# Worked problems in binder design: transcriptional repressor

Target, a transcriptional repressor (the sequence may be one domain of it): MQRDTKQRQAIRKAFTDADRPLGPTEVLDLAGEHVDGLGQATVYRAIKAFVDEGWLVPVELPGEPARYELSDKGHHHHFRCRTCGSVFDLVGCVKGLEKLLPKGFKLEDHEILLYGLCDNCA

Starting binder, the first parent: AIEISIEELEGGVIRVEVKQYLDDGLVITPIVELTPNGITITVIVEYYKNPKNKKNAEKYQELIQEAVKKALKAVLKAAAKLKS

Co-folded model of the target and the binder:
Amino acid sequence: MQRDTKQRQAIRKAFTDADRPLGPTEVLDLAGEHVDGLGQATVYRAIKAFVDEGWLVPVELPGEPARYELSDKGHHHHFRCRTCGSVFDLVGCVKGLEKLLPKGFKLEDHEILLYGLCDNCA
Amino acid sequence: AIEISIEELEGGVIRVEVKQYLDDGLVITPIVELTPNGITITVIVEYYKNPKNKKNAEKYQELIQEAVKKALKAVLKAAAKLKS
């Protein structure tokens, strides 16, 4: 058994338990509670492997380092707390954006970015 | 208060940014691009409060829709002026 198996399992658990976008530092903090000797380089390598296998997808906010979340989530938007810096999923799309368009126009893409204070920081 | 920015970009793209200062300190900024392929919409919401409260989420969805309507009107008005 590879020594990385316990560390990889702790990293997987961090993502599944949090169920929100996590940066490598947050992953290190959360997974490090369950396994000794976890380093930043190991976290980065595990995240890269999980992205390569399609288990994680990157989440990019303007001016921010990348975060990662589980790939099996439906359509959703992201909320960033300005005080603690945590990013959360807001389930659901803003209803009816396509219906707001005039006849003959196609919605090619949309994105909604939310910033404010989370319940813990409010 | 409303701050409108209209920009004509390469490739026939018209970009409109409509920053809207609403009650309770909420700021909603739809950014709408009209391109030859269609419309793209990015909405930036600042000072969003109580993200887990379902009633507030529904209220904010309605406010976002109204803000986007204003930006869509602005981009189409800008496009009509360029054709005249």
């Amino acid at each position: 058994m590879q020594r990385d198996t316990k560390q990889r399992q702790a990293i997987r658990k961090a993502f599944t338990d949090a169920d929100r976008p996590l940066g490598p530092t947050e992953v290190l903090d959360l997974a490090g509670e369950h396994v000794d000797g976890l380093g930043q380089a190991t976290v980065y390598r595990a995240i890269k492997a999980f992205v390569d296998e399609g288990w994680l997808v990157p989440v990019e906010l303007p001016g921010e380092p990348a975060r990662y979340e589980l790939s099996d989530k439906g359509h959703h938007h992201h909320f960033r707390c300005r005080t603690c810096g945590s990013v959360f999923d807001l389930v659901g799309c803003v209803k009816g954006l396509e219906k707001l368009l005039p006849k003959g126009f196609k919605l090619e893409d949309h994105e909604i970015l939310l910033y404010g204070l989370c319940d813990n920081c409010a | 208060a409303i701050e409108i920015s209209i920009e004509e970009l390469e490739g026939g793209v018209i970009r409109v940014e409509v920053k809207q200062y609403l009650d309770d300190g909420l700021v909603i900024t739809p950014i709408v691009e009209l391109t030859p392929n269609g419309i793209t919409i990015t909405v930036i919401v600042e000072y969003y409060k109580n993200p887990k409260n379902k009633k507030n989420a529904e209220k904010y969805q309605e406010l976002i829709q109204e803000a986007v309507k204003k930006a869509l009107k602005a981009v189409l008005k800008a496009a009509a002026k360029l054709k005249s």

Every structure and every effect described here is computed, from predicted complexes judged at their binding interface, and none is measured.

## p.Thr40Lys

Problem: Thr40 sits on the binder's fourth strand, where it only grazes the target's Glu108 and Asp109. Lysine is longer and positively charged. Does this mutation help?

Solution: Predicted binding is essentially unchanged, so the parent stays as it was. Lys40 now rests against the target's Glu108. The opposite charges are compatible, but the contacts don't show why the extra touch brings no benefit.

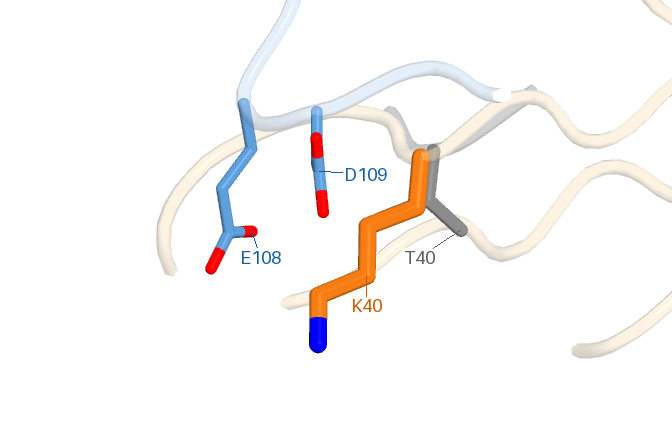
Close-up of p.Thr40Lys near the target's Glu108 and Asp109, with the old side chain in gray, the new one in orange and the target's residues in blue. These views use one predicted model apiece and draw its polar contacts as dashes; the text follows the consensus of the predictions, so the two can differ.

## p.Tyr47Phe, p.Lys55Leu and p.Leu72Val

Problem: Tyr47, late in the fourth strand, pairs backbone to backbone with the target's Tyr115. Lys55, in the loop before the long helix, has no steady target contact. Leu72, on that helix, packs against the target's Leu100 and Leu101. What happens when all three change together?

Solution: Predicted binding is stronger, and this triple mutant becomes the parent. Phe47 keeps the Tyr115 pairing, adds a backbone hydrogen bond to the target's Arg82, and packs on Phe79 and Leu114. Leu55 also reaches Phe79, while Val72 keeps only Leu101. Placing greasy side chains beside a greasy patch probably helps, though the round can't divide the credit.

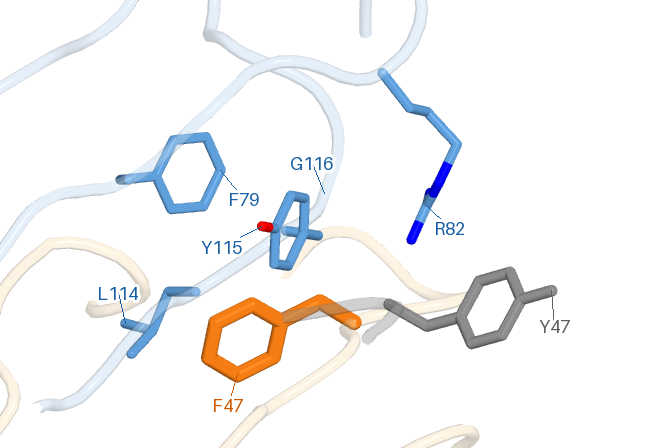
Close-up of p.Tyr47Phe with the target's Phe79, Arg82, Leu114, Tyr115 and Gly116.

## p.Lys52Val

Problem: Lys52 lies in the same loop and makes no steady contact with the target. What does a smaller, uncharged, hydrophobic residue do there?

Solution: A predicted gain follows, and Val52 is carried forward. It packs on the target's Phe79 and pairs through its backbone with Leu117. Nearby, the binder's Pro51 meets the target's Ala122, Asn56 meets Val91 and Tyr60 meets Leu114, although Phe47 lets go of Phe79. Since this mutation stands alone, the gain belongs to it; the likely reason is that valine suits an aromatic neighbor better than a charged lysine does.

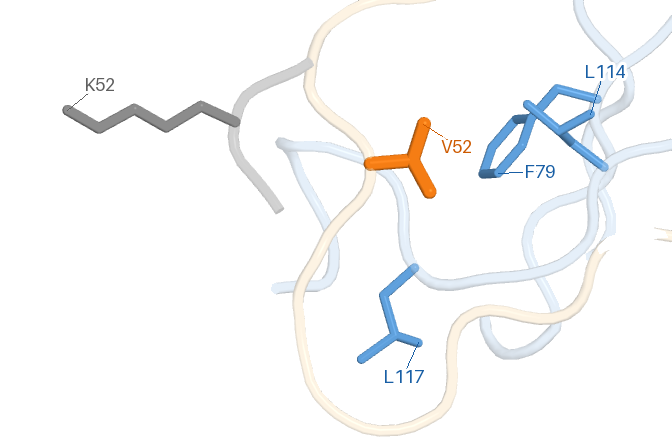
Close-up of p.Lys52Val near the target's Phe79, Leu114 and Leu117, with the old binder laid onto the new pose.

## p.Ala57Asp and p.Val72Ala

Problem: Ala57, at the start of the long helix, packs on the target's Leu90 and pairs through its backbone with Val91. Further along, Val72 packs on Leu101. Can the interface take a charge at one site and a trimmed side chain at the other?

Solution: Predicted binding is weaker, and the parent is kept. Asp57 loses its steady target contacts, and Ala72 only brushes Leu100 and Leu101. Val52 also gives up both Phe79 and the Leu117 pairing. A charged side chain is a poor match for Leu90, and alanine offers less surface for packing, but the two effects can't be separated.

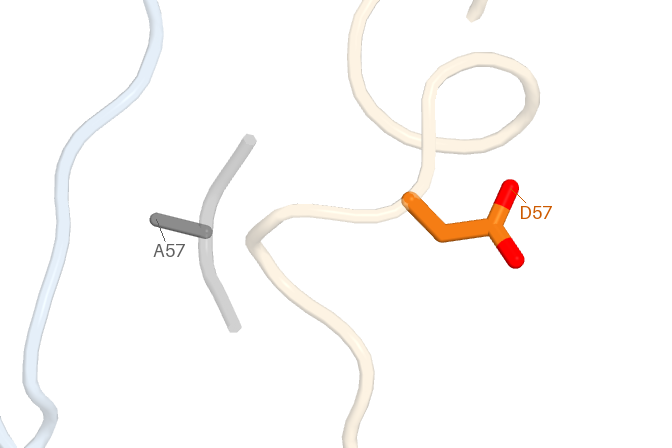
Close-up of p.Ala57Asp with the old binder laid onto the new pose, where no target residue is close enough to be drawn.

## p.Ile41Leu, p.Pro51Arg and p.Asn56Asp

Problem: Ile41, mid-strand, packs on the target's Leu107 and pairs with Asp109 and Glu111 through its backbone. In the loop, Pro51 touches Ala122 and Asn56 touches Val91. Which of these contacts survive the three mutations?

Solution: The backbone pairing survives, but the round ends in a predicted loss and the parent stands. Leu41 swaps Leu107 for Leu97 and His110. Arg51 still packs on Ala122, whereas Asp56 barely reaches Val91. Val52 again loses Phe79 and Leu117. The differently branched leucine may fit less well at 41, but with three changes at once that is only a possibility.

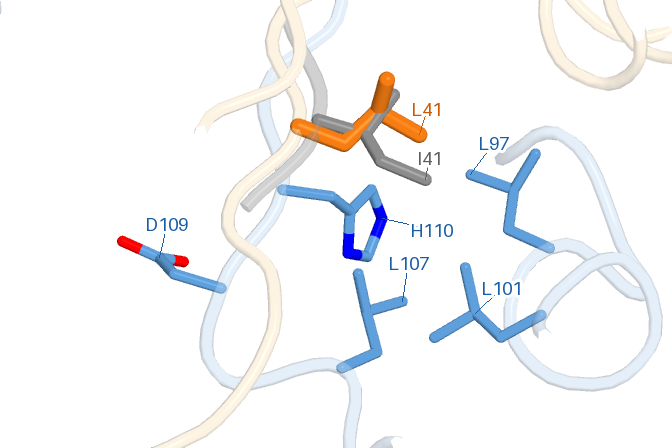
Close-up of p.Ile41Leu with the target's Leu97, Leu101, Leu107, Asp109 and His110.

## p.Ile41Val, p.Val52Leu and p.Leu55Glu

Problem: Ile41 is as before, packed on the target's Leu107. Val52 packs on Phe79, and Leu55 now nestles among Phe79, Phe88 and Leu90 while pairing through its backbone with Val91. How do a trim, an enlargement and a new negative charge add up?

Solution: They add up to a large predicted loss, and the parent remains. Val41 keeps every contact listed for Ile41, and Leu52 holds Phe79 and adds Leu90. Glu55, by contrast, loses all steady contact with the target. The likeliest cause is a charged side chain in a hydrophobic pocket, although the round doesn't isolate it.

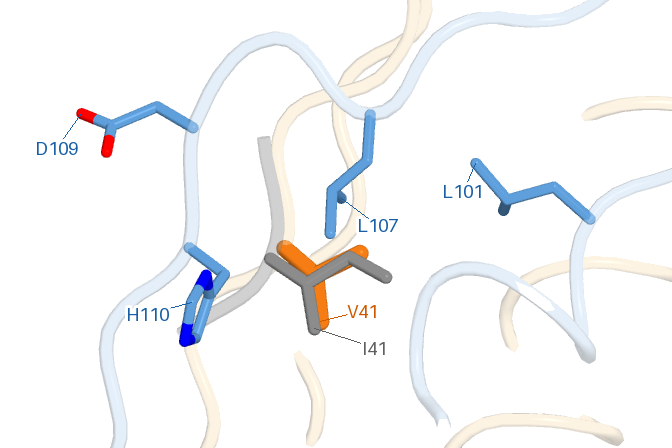
Close-up of p.Ile41Val with the target's Leu101, Leu107, Asp109 and His110.

## p.Ala57Val and p.Ala79Tyr

Problem: Ala57 packs on the target's Leu90 and pairs with Val91. Ala79, near the far end of the same helix, has no steady target contact. Does adding bulk at both ends pay?

Solution: Yes, predicted binding is stronger, and both mutations enter the parent. Val57 keeps the Val91 pairing and packs on Gly92, Cys93, Val94 and Ile112. Tyr79 reaches Phe105. The neighboring Glu58 gains contact with Cys93 and a side-chain hydrogen bond to its backbone. Larger hydrophobic and aromatic surfaces plausibly explain the gain, in shares that remain unknown.

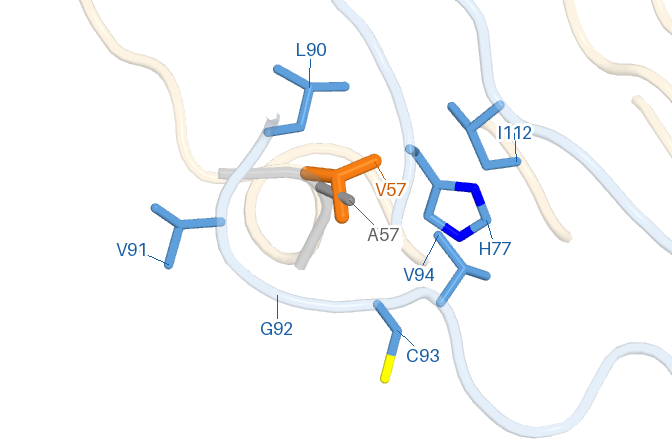
Close-up of p.Ala57Val with the target's His77, Leu90, Val91, Gly92, Cys93, Val94 and Ile112.

## p.Gln65Leu

Problem: Gln65, mid-helix, hydrogen-bonds through its side chain to the backbone of the target's Lys95. Is that bond worth more than greasy contact?

Solution: Neither choice comes out ahead: predicted binding is about the same, and the parent keeps Gln65. Leu65 gives up the bond but packs on Val94, Gly96 and Leu97. The new packing probably offsets the lost polar contact.

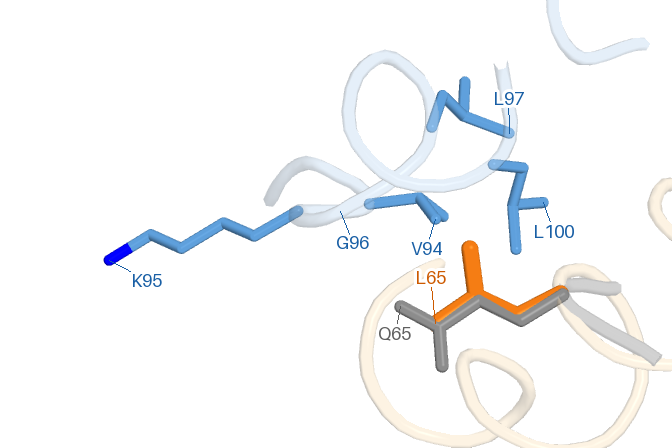
Close-up of p.Gln65Leu with the target's Val94, Lys95, Gly96, Leu97 and Leu100.

## p.Ile44Arg, p.Phe47Tyr and p.Asn56Gln

Problem: On the fourth strand, Ile44 packs on the target's Leu113 and Tyr115, while Phe47 packs on Leu114 and bonds through its backbone to Arg82 and Tyr115. Asn56, in the loop, grazes Val91. What do three more polar or longer side chains do?

Solution: Predicted binding is much weaker, so the parent is unchanged. Arg44 keeps Tyr115 but loses Leu113. Tyr47 retains its backbone bonds yet drops Leu114, and Gln56 has no steady contact. At a distance, Tyr79 loses Phe105. Putting charge and polarity where the strand meets hydrophobic residues is a reasonable explanation, with the blame shared among the three.

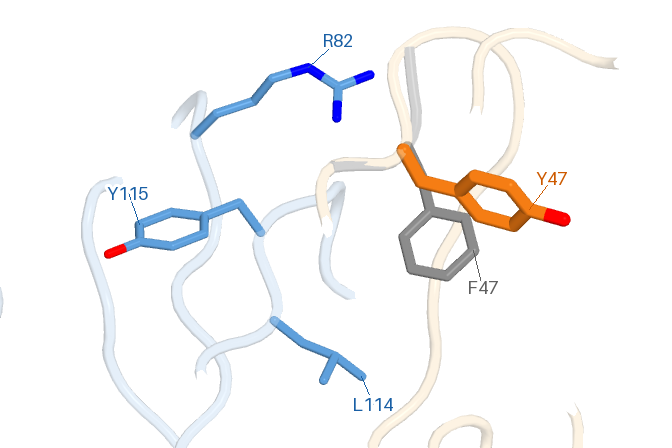
Close-up of p.Phe47Tyr with the target's Arg82, Leu114 and Tyr115.

## p.Asn37Lys and p.Asn50Gln

Problem: Asn37 sits in the loop before the fourth strand and barely meets the target's Glu108. Asn50, in the loop after that strand, meets nothing steadily. Could a positive charge near Glu108 help?

Solution: Not in this pairing: there is a predicted loss, and the parent stays. Lys37 does pack on Glu108, and Gln50 still touches nothing. Elsewhere, Val43 loses Ile112 and Glu58 loses its bond to Cys93's backbone. Those losses fit the result, but nothing at the mutated sites explains them.

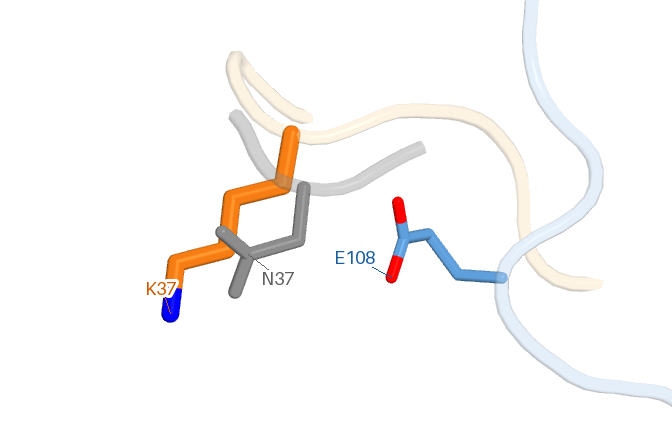
Close-up of p.Asn37Lys with the target's Glu108.

## p.Val45Leu

Problem: Val45, on the fourth strand, pairs through its backbone with the target's Leu113 and Tyr115 and packs on Leu114. Does a slightly larger hydrophobic residue improve on it?

Solution: Predicted binding barely moves, and the parent keeps valine. Leu45 makes the same contacts, presumably because both side chains are hydrophobic and similar in size.

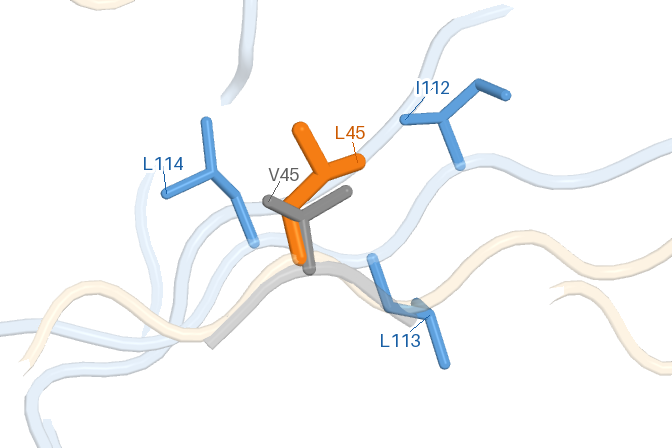
Close-up of p.Val45Leu with the target's Ile112, Leu113 and Leu114.

## p.Val57Arg

Problem: Val57 now packs on the target's Gly92, Cys93, Val94 and Ile112 and pairs with Val91. What if this site carries a long, charged side chain?

Solution: A large predicted loss results, and the parent is retained. Arg57 barely touches Val91, and Glu58 loses its contacts with Gly92 and Cys93. As the only mutation, it bears the whole loss; arginine is probably too bulky and too charged for this snug, mostly hydrophobic spot.

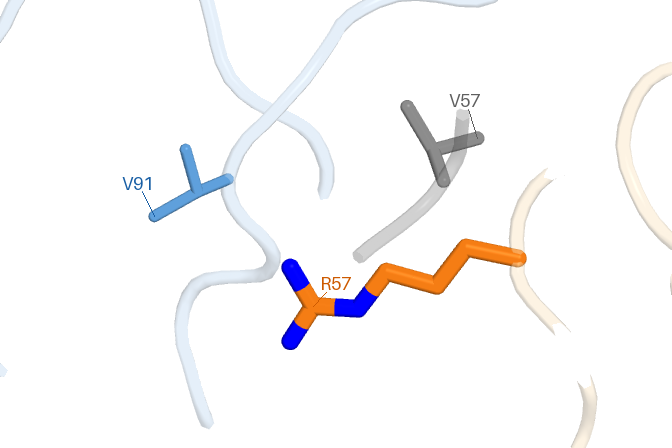
Close-up of p.Val57Arg near the target's Val91, with the old binder laid onto the new pose.

## p.Val45Leu and p.Glu58Lys

Problem: Val45 packs on the target's Leu114. Glu58, beside Val57, packs on Gly92 and Cys93, and its side chain bonds to Cys93's backbone. What does reversing the charge at 58 do alongside the leucine?

Solution: Predicted binding is weaker, and the parent stands. Leu45 keeps its contacts, but Lys58 only grazes Cys93, and Val57 loses Ile112. Because p.Val45Leu alone changes little, p.Glu58Lys is the probable cause: the opposite charge does not preserve glutamate's polar contact.

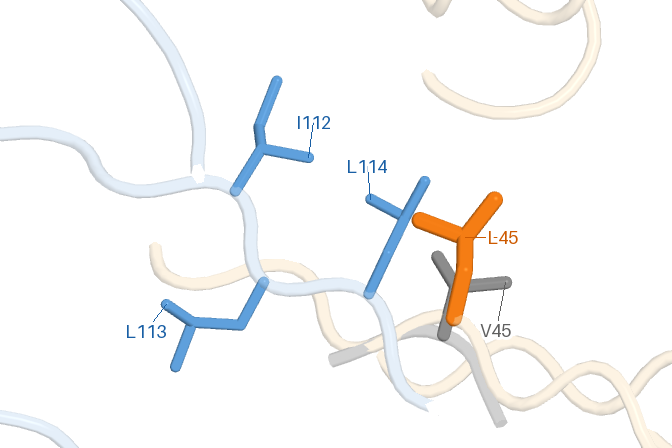
Close-up of p.Val45Leu, made together with p.Glu58Lys, with the target's Ile112, Leu113 and Leu114.

## p.Thr40Glu, p.Val45Thr and p.Glu58Lys

Problem: Thr40 grazes the target's Glu108 and Asp109, Val45 packs on Leu114, and Glu58 holds Gly92 and Cys93. How does the interface respond to a negative charge, a polar swap and a charge reversal?

Solution: It responds with a large predicted loss, leaving the parent in place. Glu40 still only grazes the two acidic residues, Thr45 keeps its backbone pairing but loses Leu114, and Lys58 has no steady contact. Val57 also loses Val91, Gly92 and Cys93. Mismatched charge and polarity are likely reasons, but their shares are unresolved.

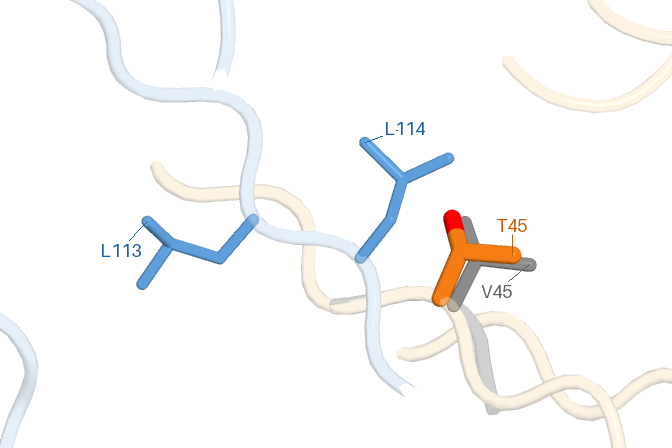
Close-up of p.Val45Thr with the target's Leu113 and Leu114.

## p.Val45Leu and p.Gln61Glu

Problem: Val45 is again packed on the target's Leu114. Gln61, one turn along the helix from Val57, packs on Val94 and bonds through its side chain to Lys95's backbone. Does a negative charge at 61 matter?

Solution: Hardly: predicted binding is about level, and the parent stays. Leu45 repeats valine's contacts. Glu61 loses Val94 but keeps the bond to Lys95's backbone, which may be why the change is tolerated.

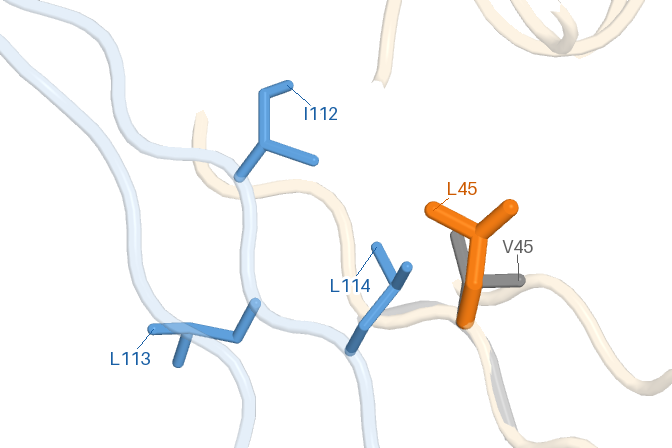
Close-up of p.Val45Leu, made together with p.Gln61Glu, with the target's Ile112, Leu113 and Leu114.

## p.Lys49Gly and p.Val68Ala

Problem: Lys49, in the loop after the fourth strand, has no steady target contact. Val68, mid-helix, packs on the target's Leu97 and Leu100. Can both side chains be cut back?

Solution: They can, with no clear predicted change, and the parent is kept. Gly49 still touches nothing, and Ala68 barely meets the two leucines. Val72 picks up Leu100, which may make up for the smaller side chain.

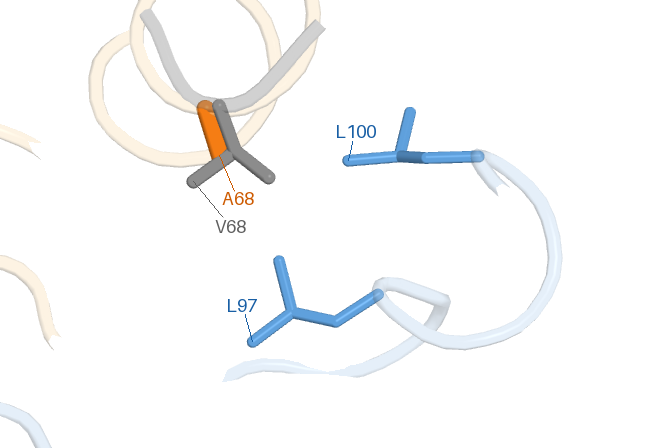
Close-up of p.Val68Ala with the target's Leu97 and Leu100.

## The best design

The overall best is the parent formed by p.Ala57Val and p.Ala79Tyr on top of the earlier gains. It differs from the start by p.Tyr47Phe, p.Lys52Val, p.Lys55Leu, p.Ala57Val, p.Leu72Val and p.Ala79Tyr, and its predicted gain over the start is large. Whether it really binds is unknown.

Best binder: AIEISIEELEGGVIRVEVKQYLDDGLVITPIVELTPNGITITVIVEFYKNPVNKLNVEKYQELIQEAVKKAVKAVLKAYAKLKS

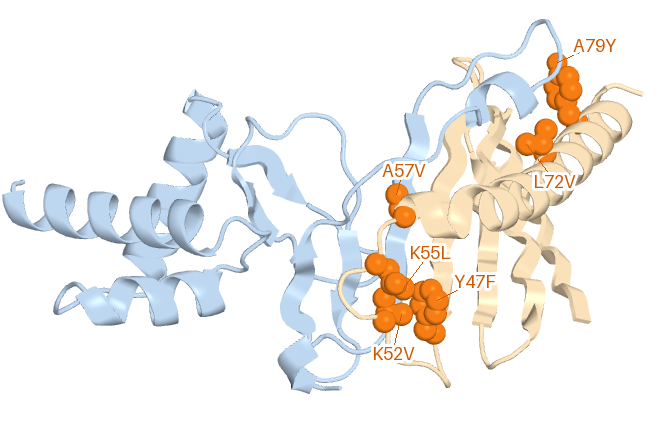
The whole final complex, with the target in pale blue, the binder in pale orange and the side chains that differ from the start as orange spheres.

## What this target wants from a binder

The predictions favor a binder whose fourth strand pairs with the target's strand from Asp109 to Tyr115, while its long helix covers the stretch from Val91 to Leu101.

The clearest lessons come from single mutations. Position 52 favors hydrophobic valine over lysine, beside the target's Phe79. Position 57 favors a compact hydrophobic residue: arginine costs a great deal, and valine appears in a gain and aspartate in a loss, each with a partner. Position 45 accepts valine or leucine equally; threonine appears only in a heavily losing combination. Position 65 tolerates either glutamine or leucine.

Other lessons are less certain because mutations came together. Phenylalanine at 47, leucine at 55 and tyrosine at 79 all belong to gains, and their contacts suggest that hydrophobic or aromatic side chains suit these places. Glutamate at 58 looks worth keeping, since both rounds with lysine there lose. Isoleucine at 41 and 44 is the safer choice, though neither site is tested alone.

What to avoid, on these predictions, is charge set against the hydrophobic patches around Phe79, Leu90 and Ile112. Nor does reaching for the target's Glu108 with a lysine, from position 40 or 37, bring any predicted gain.